Editing a minibinder against a Polynucleobacter PIN domain protein

The target was a predicted nucleic acid-binding protein from Polynucleobacter that contains a PIN domain.

Target sequence: MSEKIRIVIDTNILLDIVYFDDPKIQILKKALENKQIEAWSCALIWDEFLDVLRRPAFYTDEVSYLRMMAQARCYFQFETNNIPPSPFKCKDKDDQIFIDLAVSKAPCWLISRDLEVLKLARRLLSVNVYVRQVEMSKLFSTTPW

Starting minibinder: NSKELLEKLKKASPNEMPMLVYEEIVKGAKSEEYIENLKEIVKIVEEYQFGNIPSLKKELLEVVKKKLEELEKQ

In silico complex, binder last:
Amino acid sequence: MSEKIRIVIDTNILLDIVYFDDPKIQILKKALENKQIEAWSCALIWDEFLDVLRRPAFYTDEVSYLRMMAQARCYFQFETNNIPPSPFKCKDKDDQIFIDLAVSKAPCWLISRDLEVLKLARRLLSVNVYVRQVEMSKLFSTTPW
Amino acid sequence: NSKELLEKLKKASPNEMPMLVYEEIVKGAKSEEYIENLKEIVKIVEEYQFGNIPSLKKELLEVVKKKLEELEKQ
């Protein structure tokens, strides 16, 4: 049975893909577009993303808003059940959902640049949640994307 | 083009539907056929089962209805 790598992506990484088209993240972007990885989201994460897209920093017009939303929507499967709280608590309450979702999907990569998430990386490893920054993943060249 | 698109939308997954709507919006035609297609897209999206991702339906409808309003003013 072939199993794809499960991944959860924080909102800043998703913006790097759909808004900035950052060259550093193109390997991950291609893996998402080609369905090479099993990417998970949920309503709370998705609603945060759409809220961010409406902010003046990212919003220009309805057509570009729809493009970014439509592009991102293609990437994810959505967890519709309640996500149990994990014992791994992040100081940033808004980031807690990413940790809880990743733990619920373990073994799972959690892609984040947030310092409070990165501080939990060693503890999250104990439950097979692999916290990665995109830049570090490129350095190891053994990543699934 | 119009009947084929509408059948694709009815069969689309929740992941695919927003991109199909986007592709139709960017065509930007003013023809009566295009306007009727947008009206049919509104009906399809209103009836579509998006699961428990409530903001997706709302955002799609806002964009398509705004486009229709712009075209019907002219």

The structures and binding effects described here, however believable, were all computed rather than measured.

The first mutant of the starting design combined N15K and S55E. The binder's loop residue Asn15 had hydrogen-bonded to the target's Arg73 and the backbone of Phe76, and Ser55, in helix 4, to target Asp47. The mutant was predicted to bind far worse, and no reliable pose emerged. Either edit could have caused repulsion, with lysine near Arg73 and glutamate near Asp47. The starting design remained the parent, the best design so far.

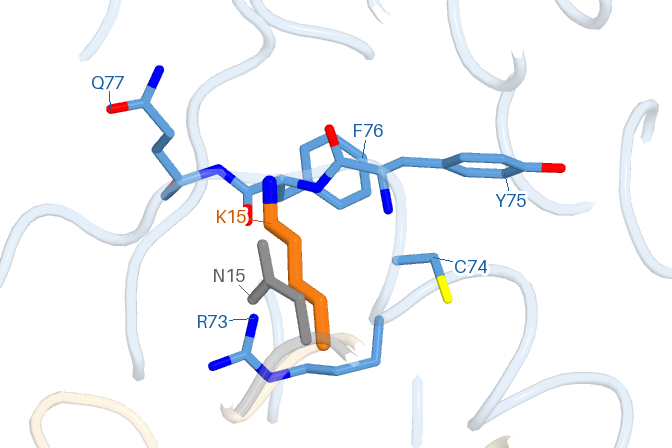
N15K laid onto the parent's pose near target Arg73 and Phe76, with the old side chain gray, the new one orange and target residues blue. Only one of the repeated predictions is pictured each time, with dashes for its possible hydrogen bonds; the text counts only contacts that most of the models share.

I53E replaced a binder loop isoleucine that lay against target Trp46 and Phe78. The modelled interface improved. Glu53 formed a salt bridge with Arg73, and binder Asn15 now rested on Phe78. Pairing with the nearby positive charge apparently outweighed the lost hydrophobic contact. This mutant became the parent.

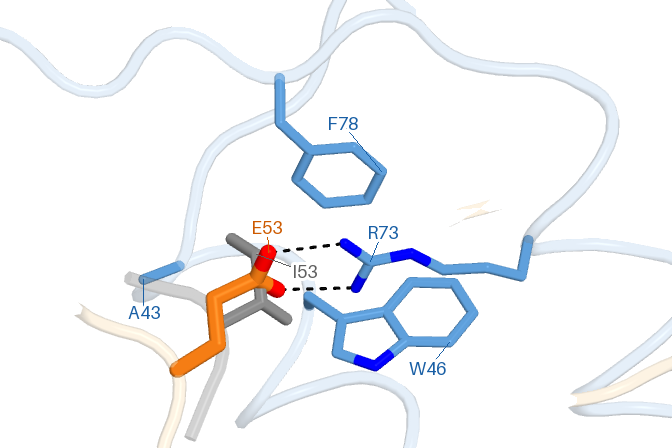
I53E with target Trp46, Arg73 and Phe78.

E53W and S55A together removed that salt bridge and the serine's hydrogen bond to Asp47. Predicted binding was much worse. Trp53 spread across target Cys42, Ala43, Trp46, Arg73 and Phe78, while Ala55 only grazed Asp47 and Leu50. The added packing seemingly could not make up for the polar bonds, though neither edit was tested alone.

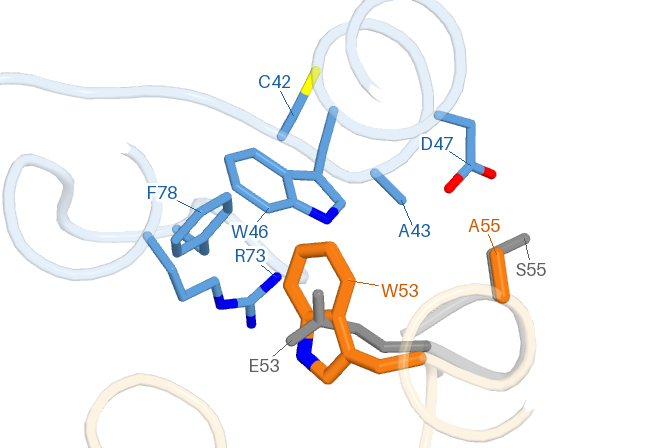
E53W and S55A with target Trp46, Asp47, Arg73 and Phe78.

P14L and L56Y altered binder residues that made little contact: the loop's Pro14 brushed Arg73, and Leu56 in helix 4 brushed Trp46, Met69 and Arg73. Predicted binding was essentially unchanged, so the parent was kept. Leu14 stayed peripheral, and Tyr56 settled against Met69 and Arg73. Gains elsewhere may have been offset by losses, such as binder Asn15 leaving Phe78.

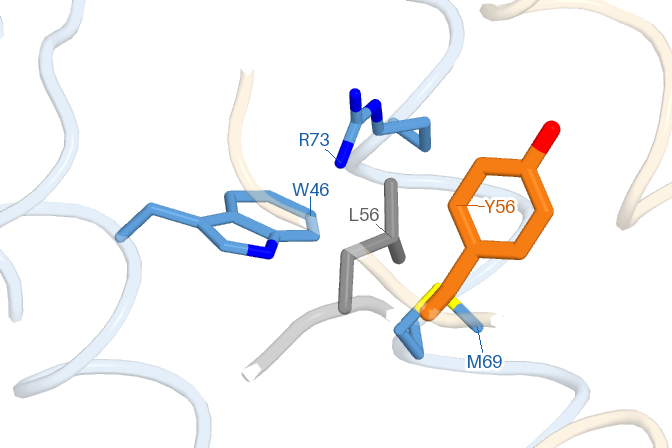
L56Y with target Trp46, Met69 and Arg73.

L56F put a different ring in place of the same loosely engaged leucine. The modelled interface neither improved nor deteriorated. Phe56 only skimmed Met69 and Arg73, suggesting that this position had room for a ring but little use for one. The Glu53 salt bridge disappeared as new packing appeared elsewhere, so that bond was perhaps replaceable.

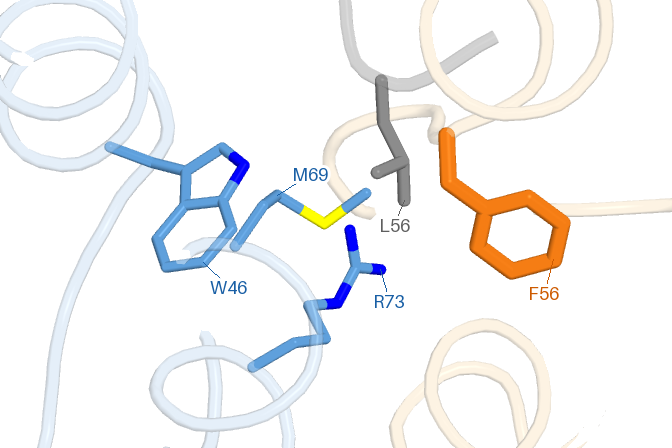
L56F with target Trp46, Met69 and Arg73.

The next mutant paired N15L with P18A. Binder Asn15 had engaged Arg73, Phe76 and Phe78, and Pro18, in helix 2, had sat against target Ala70 and Arg73. It was predicted to bind much worse and had no dependable pose. Leucine's side chain cannot hydrogen-bond, and alanine offers less surface than proline, so either edit may have been responsible.

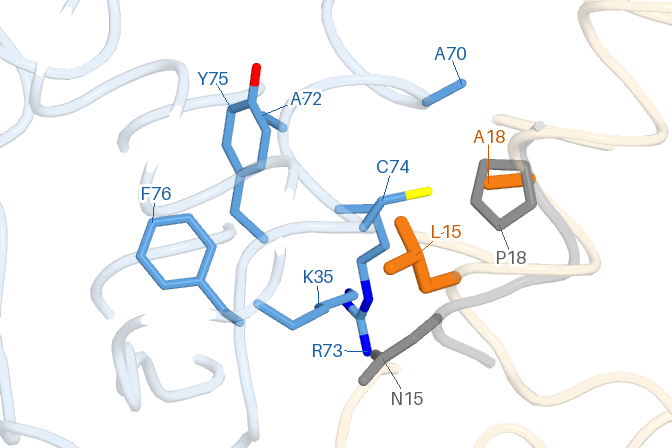
N15L and P18A laid onto the parent's pose near target Ala70, Arg73 and Phe76.

K11N changed a helix 1 lysine with no lasting target contact, and S55Q changed the serine bonded to Asp47. This mutant was predicted to bind better. Asn11 made no lasting contact either, but Gln55 lay against Asp47 and hydrogen-bonded to its backbone and to target Asp51. A longer, neutral amide plausibly suited this acidic patch, although a contribution from K11N could not be excluded. Both edits joined I53E in the new parent.

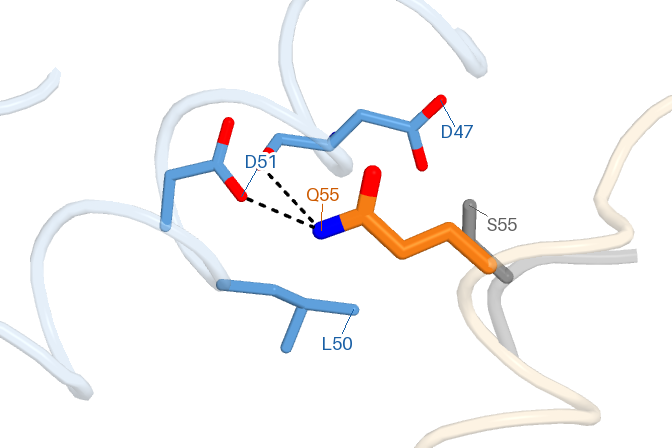
S55Q with target Asp47, Leu50 and Asp51.

Y22F removed the hydroxyl from a helix 2 tyrosine resting on target Leu66 and Arg67. The modelled interface held steady, and the edit was not kept. Phe22 touched the same residues, which implied that the hydroxyl added little to the ring's packing.

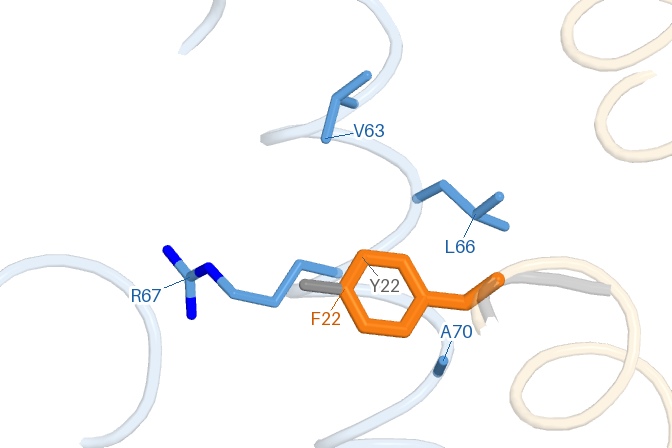
Y22F with target Leu66 and Arg67.

Q55Y and E62Q both fell in helix 4, where Gln55 had bonded to Asp47 and Asp51 and the binder's Glu62 had formed a salt bridge with target Arg54. The modelled interface deteriorated sharply. Tyr55 found no stable contact, and Gln62 only grazed Arg54 and the target's own Glu62. Losing the hydrogen bonds, the charge pair or both probably explained the drop.

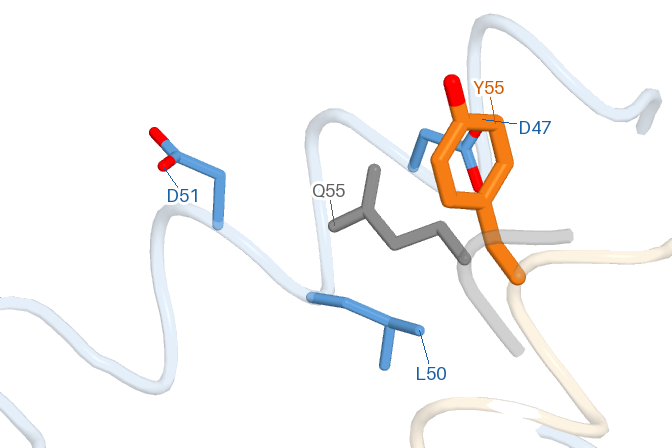
Q55Y with target Asp47, Leu50 and Asp51.

M19D and E59Q came next. Met19, in binder helix 2, had lain on target Ala70 and Cys74. Glu59, in helix 4, had paired with Arg54 while both pressing on and hydrogen-bonding to target Tyr65. Binding was predicted to be far worse. The binder shifted, neither new residue kept a steady contact, and Gln55 lost its hydrogen bonds. Placing a charge on a nonpolar patch and removing one beside Arg54 were both plausible causes.

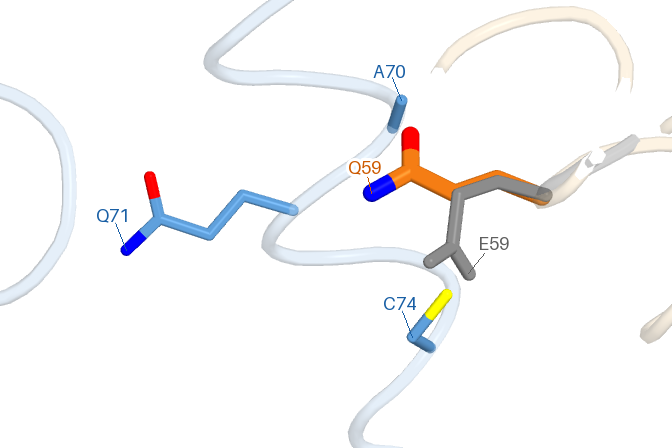
E59Q, with the old binder laid onto the new pose and target Ala70, Gln71 and Cys74 drawn.

I25L swapped a helix 2 isoleucine that leaned on target Leu66 for its isomer. It made no appreciable difference to predicted binding, and the parent stood. Leu25 hardly reached Leu66, but binder Val21 now packed there, possibly compensating.

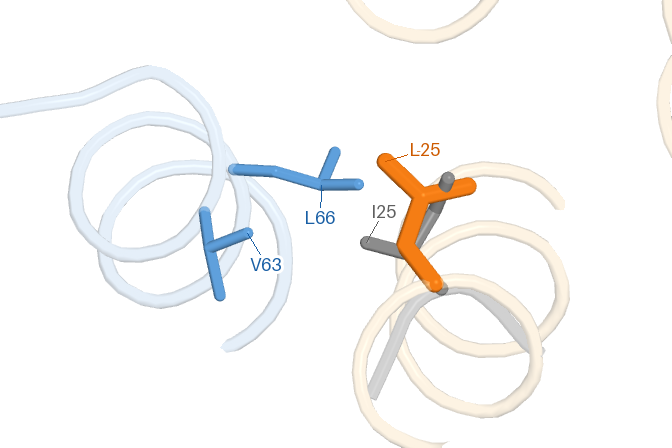
I25L with target Val63 and Leu66.

P18I replaced the binder proline nestled against target Met69, Ala70 and Arg73. A large deterioration of the modelled interface followed. Ile18 touched the same residues, but binder Asn15 lost its bond to the Phe76 backbone and its contact with Phe78. Proline's compact, rigid ring may have been needed to let that loop sit properly.

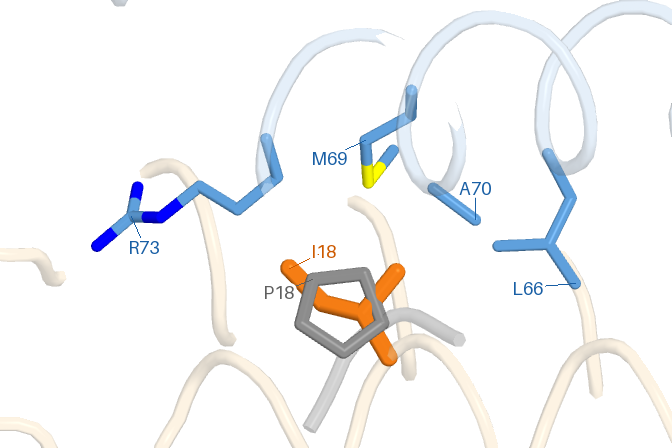
P18I with target Met69, Ala70 and Arg73.

E53D shortened the binder side chain paired with Arg73 by one methylene. Predicted binding became far worse, with no trustworthy pose. Since the charge was preserved, length probably mattered. Aspartate may have fallen short of Arg73, leaving its charge unpaired beside Trp46 and Phe78, where the original uncharged isoleucine had been tolerated.

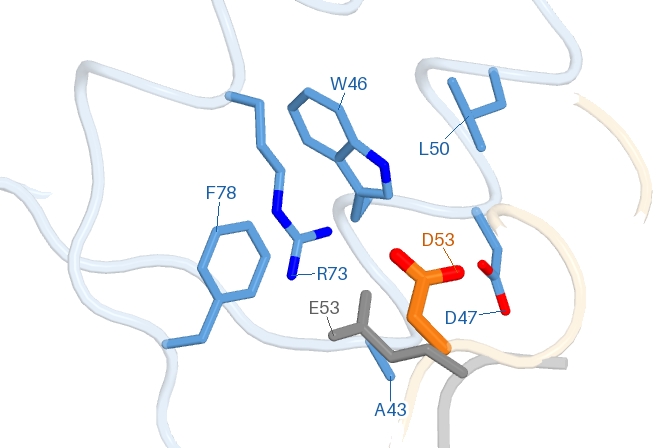
E53D laid onto the parent's pose near target Trp46, Arg73 and Phe78.

P18L and Y22H edited helix 2, where Pro18 had contacted Met69, Ala70 and Arg73, and Tyr22 had contacted Leu66 and Arg67. The mutant was predicted to bind much worse and could not be placed with confidence. Leucine may have disturbed the fit as isoleucine seemed to, while the smaller, more polar histidine may have covered Leu66 poorly.

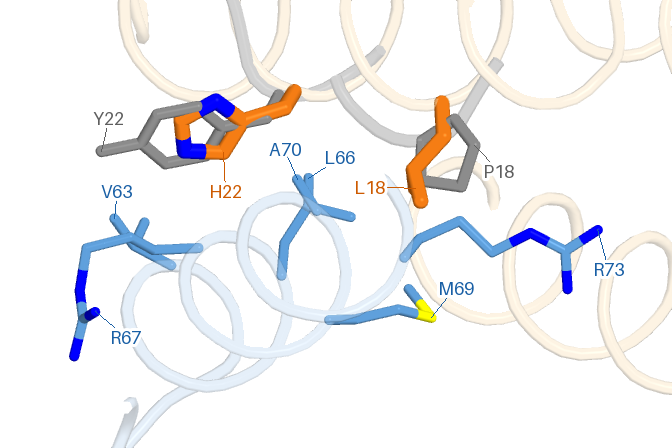
P18L and Y22H with target Leu66, Arg67, Ala70 and Arg73.

N15A and L56M replaced the binder asparagine bonded to Arg73 and Phe76 and the leucine lightly touching Trp46, Leu50, Met69 and Arg73. The modelled interface deteriorated greatly, leaving no credible pose. Because position 56 had accepted other large side chains, losing the asparagine's hydrogen bonds seemed the likelier cause, though it was not isolated.

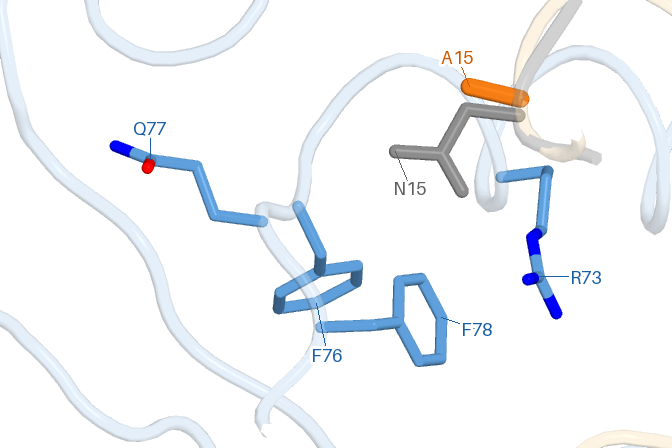
N15A laid onto the parent's pose near target Arg73, Phe76 and Phe78.

P14A and E59D shrank the binder proline that skimmed Arg73 and the glutamate that engaged Arg54 and Tyr65. The prediction was for far worse binding. Ala14 remained marginal. Asp59 kept the salt bridge and still touched Tyr65 but no longer hydrogen-bonded to it, and Gln55 came away from Asp47 and Asp51. The shorter acid may have pulled helix 4 out of position, although P14A could also have contributed.

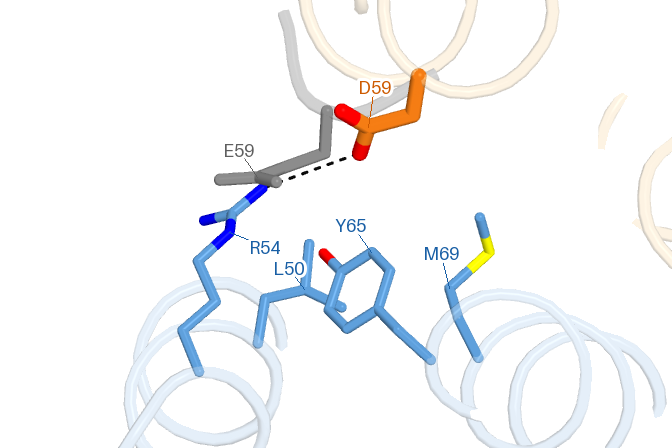
E59D with target Arg54 and Tyr65.

E59H, made alone, replaced that same partner of Arg54 and Tyr65. It was predicted to bind far worse. His59 packed against Leu50 and Tyr65 and hydrogen-bonded to the tyrosine, but the salt bridge was gone, as were the hydrogen bonds of Gln55. Taken together, the mutants at position 59 suggested that both glutamate's charge and its reach were needed.

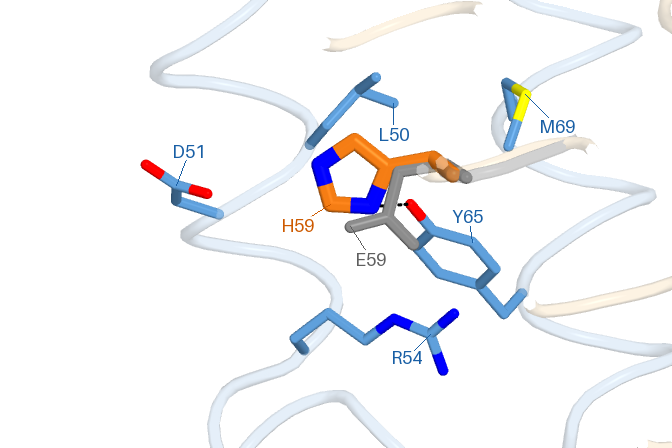
E59H with target Leu50, Arg54 and Tyr65.

The best design overall carried K11N, I53E and S55Q. It was predicted to bind far better than the starting design, and its interface was modelled with confidence.

Final minibinder: NSKELLEKLKNASPNEMPMLVYEEIVKGAKSEEYIENLKEIVKIVEEYQFGNEPQLKKELLEVVKKKLEELEKQ

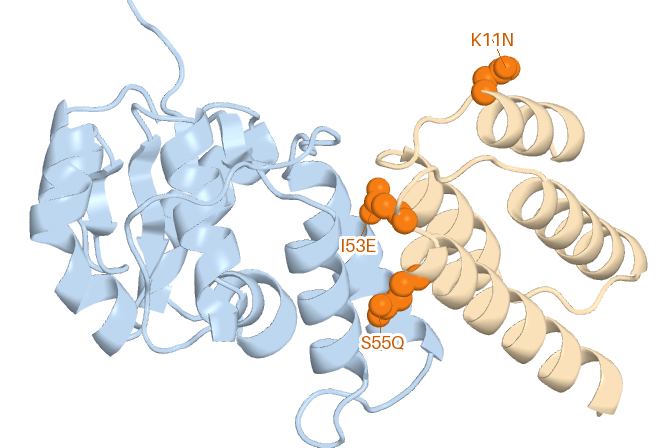
The final complex, with the target pale blue, the binder pale orange and side chains that differ from the start as orange spheres.

For this target, the predictions favored polar side chains of the right length around a nonpolar patch. Binder positions 53 and 59 did best with glutamate, the first reaching target Arg73 and the second Arg54 and Tyr65, while binder Glu62 also paired with Arg54. Glutamine was favored at binder position 55, facing Asp47 and Asp51. So was asparagine at 15, bonded to Arg73 and the Phe76 backbone, although positions 15, 55 and 62 were only ever edited alongside others.

The patch around target Leu66, Met69 and Ala70 was covered by the binder's Pro18, Met19, Tyr22, Ile25, Leu60 and Val63. The predictions favored keeping proline at 18, while accepting phenylalanine at 22, leucine at 25 and an aromatic ring at 56 without gain. They argued against shortening the glutamates at 53 and 59, enlarging Pro18, putting a charge on the nonpolar patch, or trading well-placed polar bonds for extra bulk.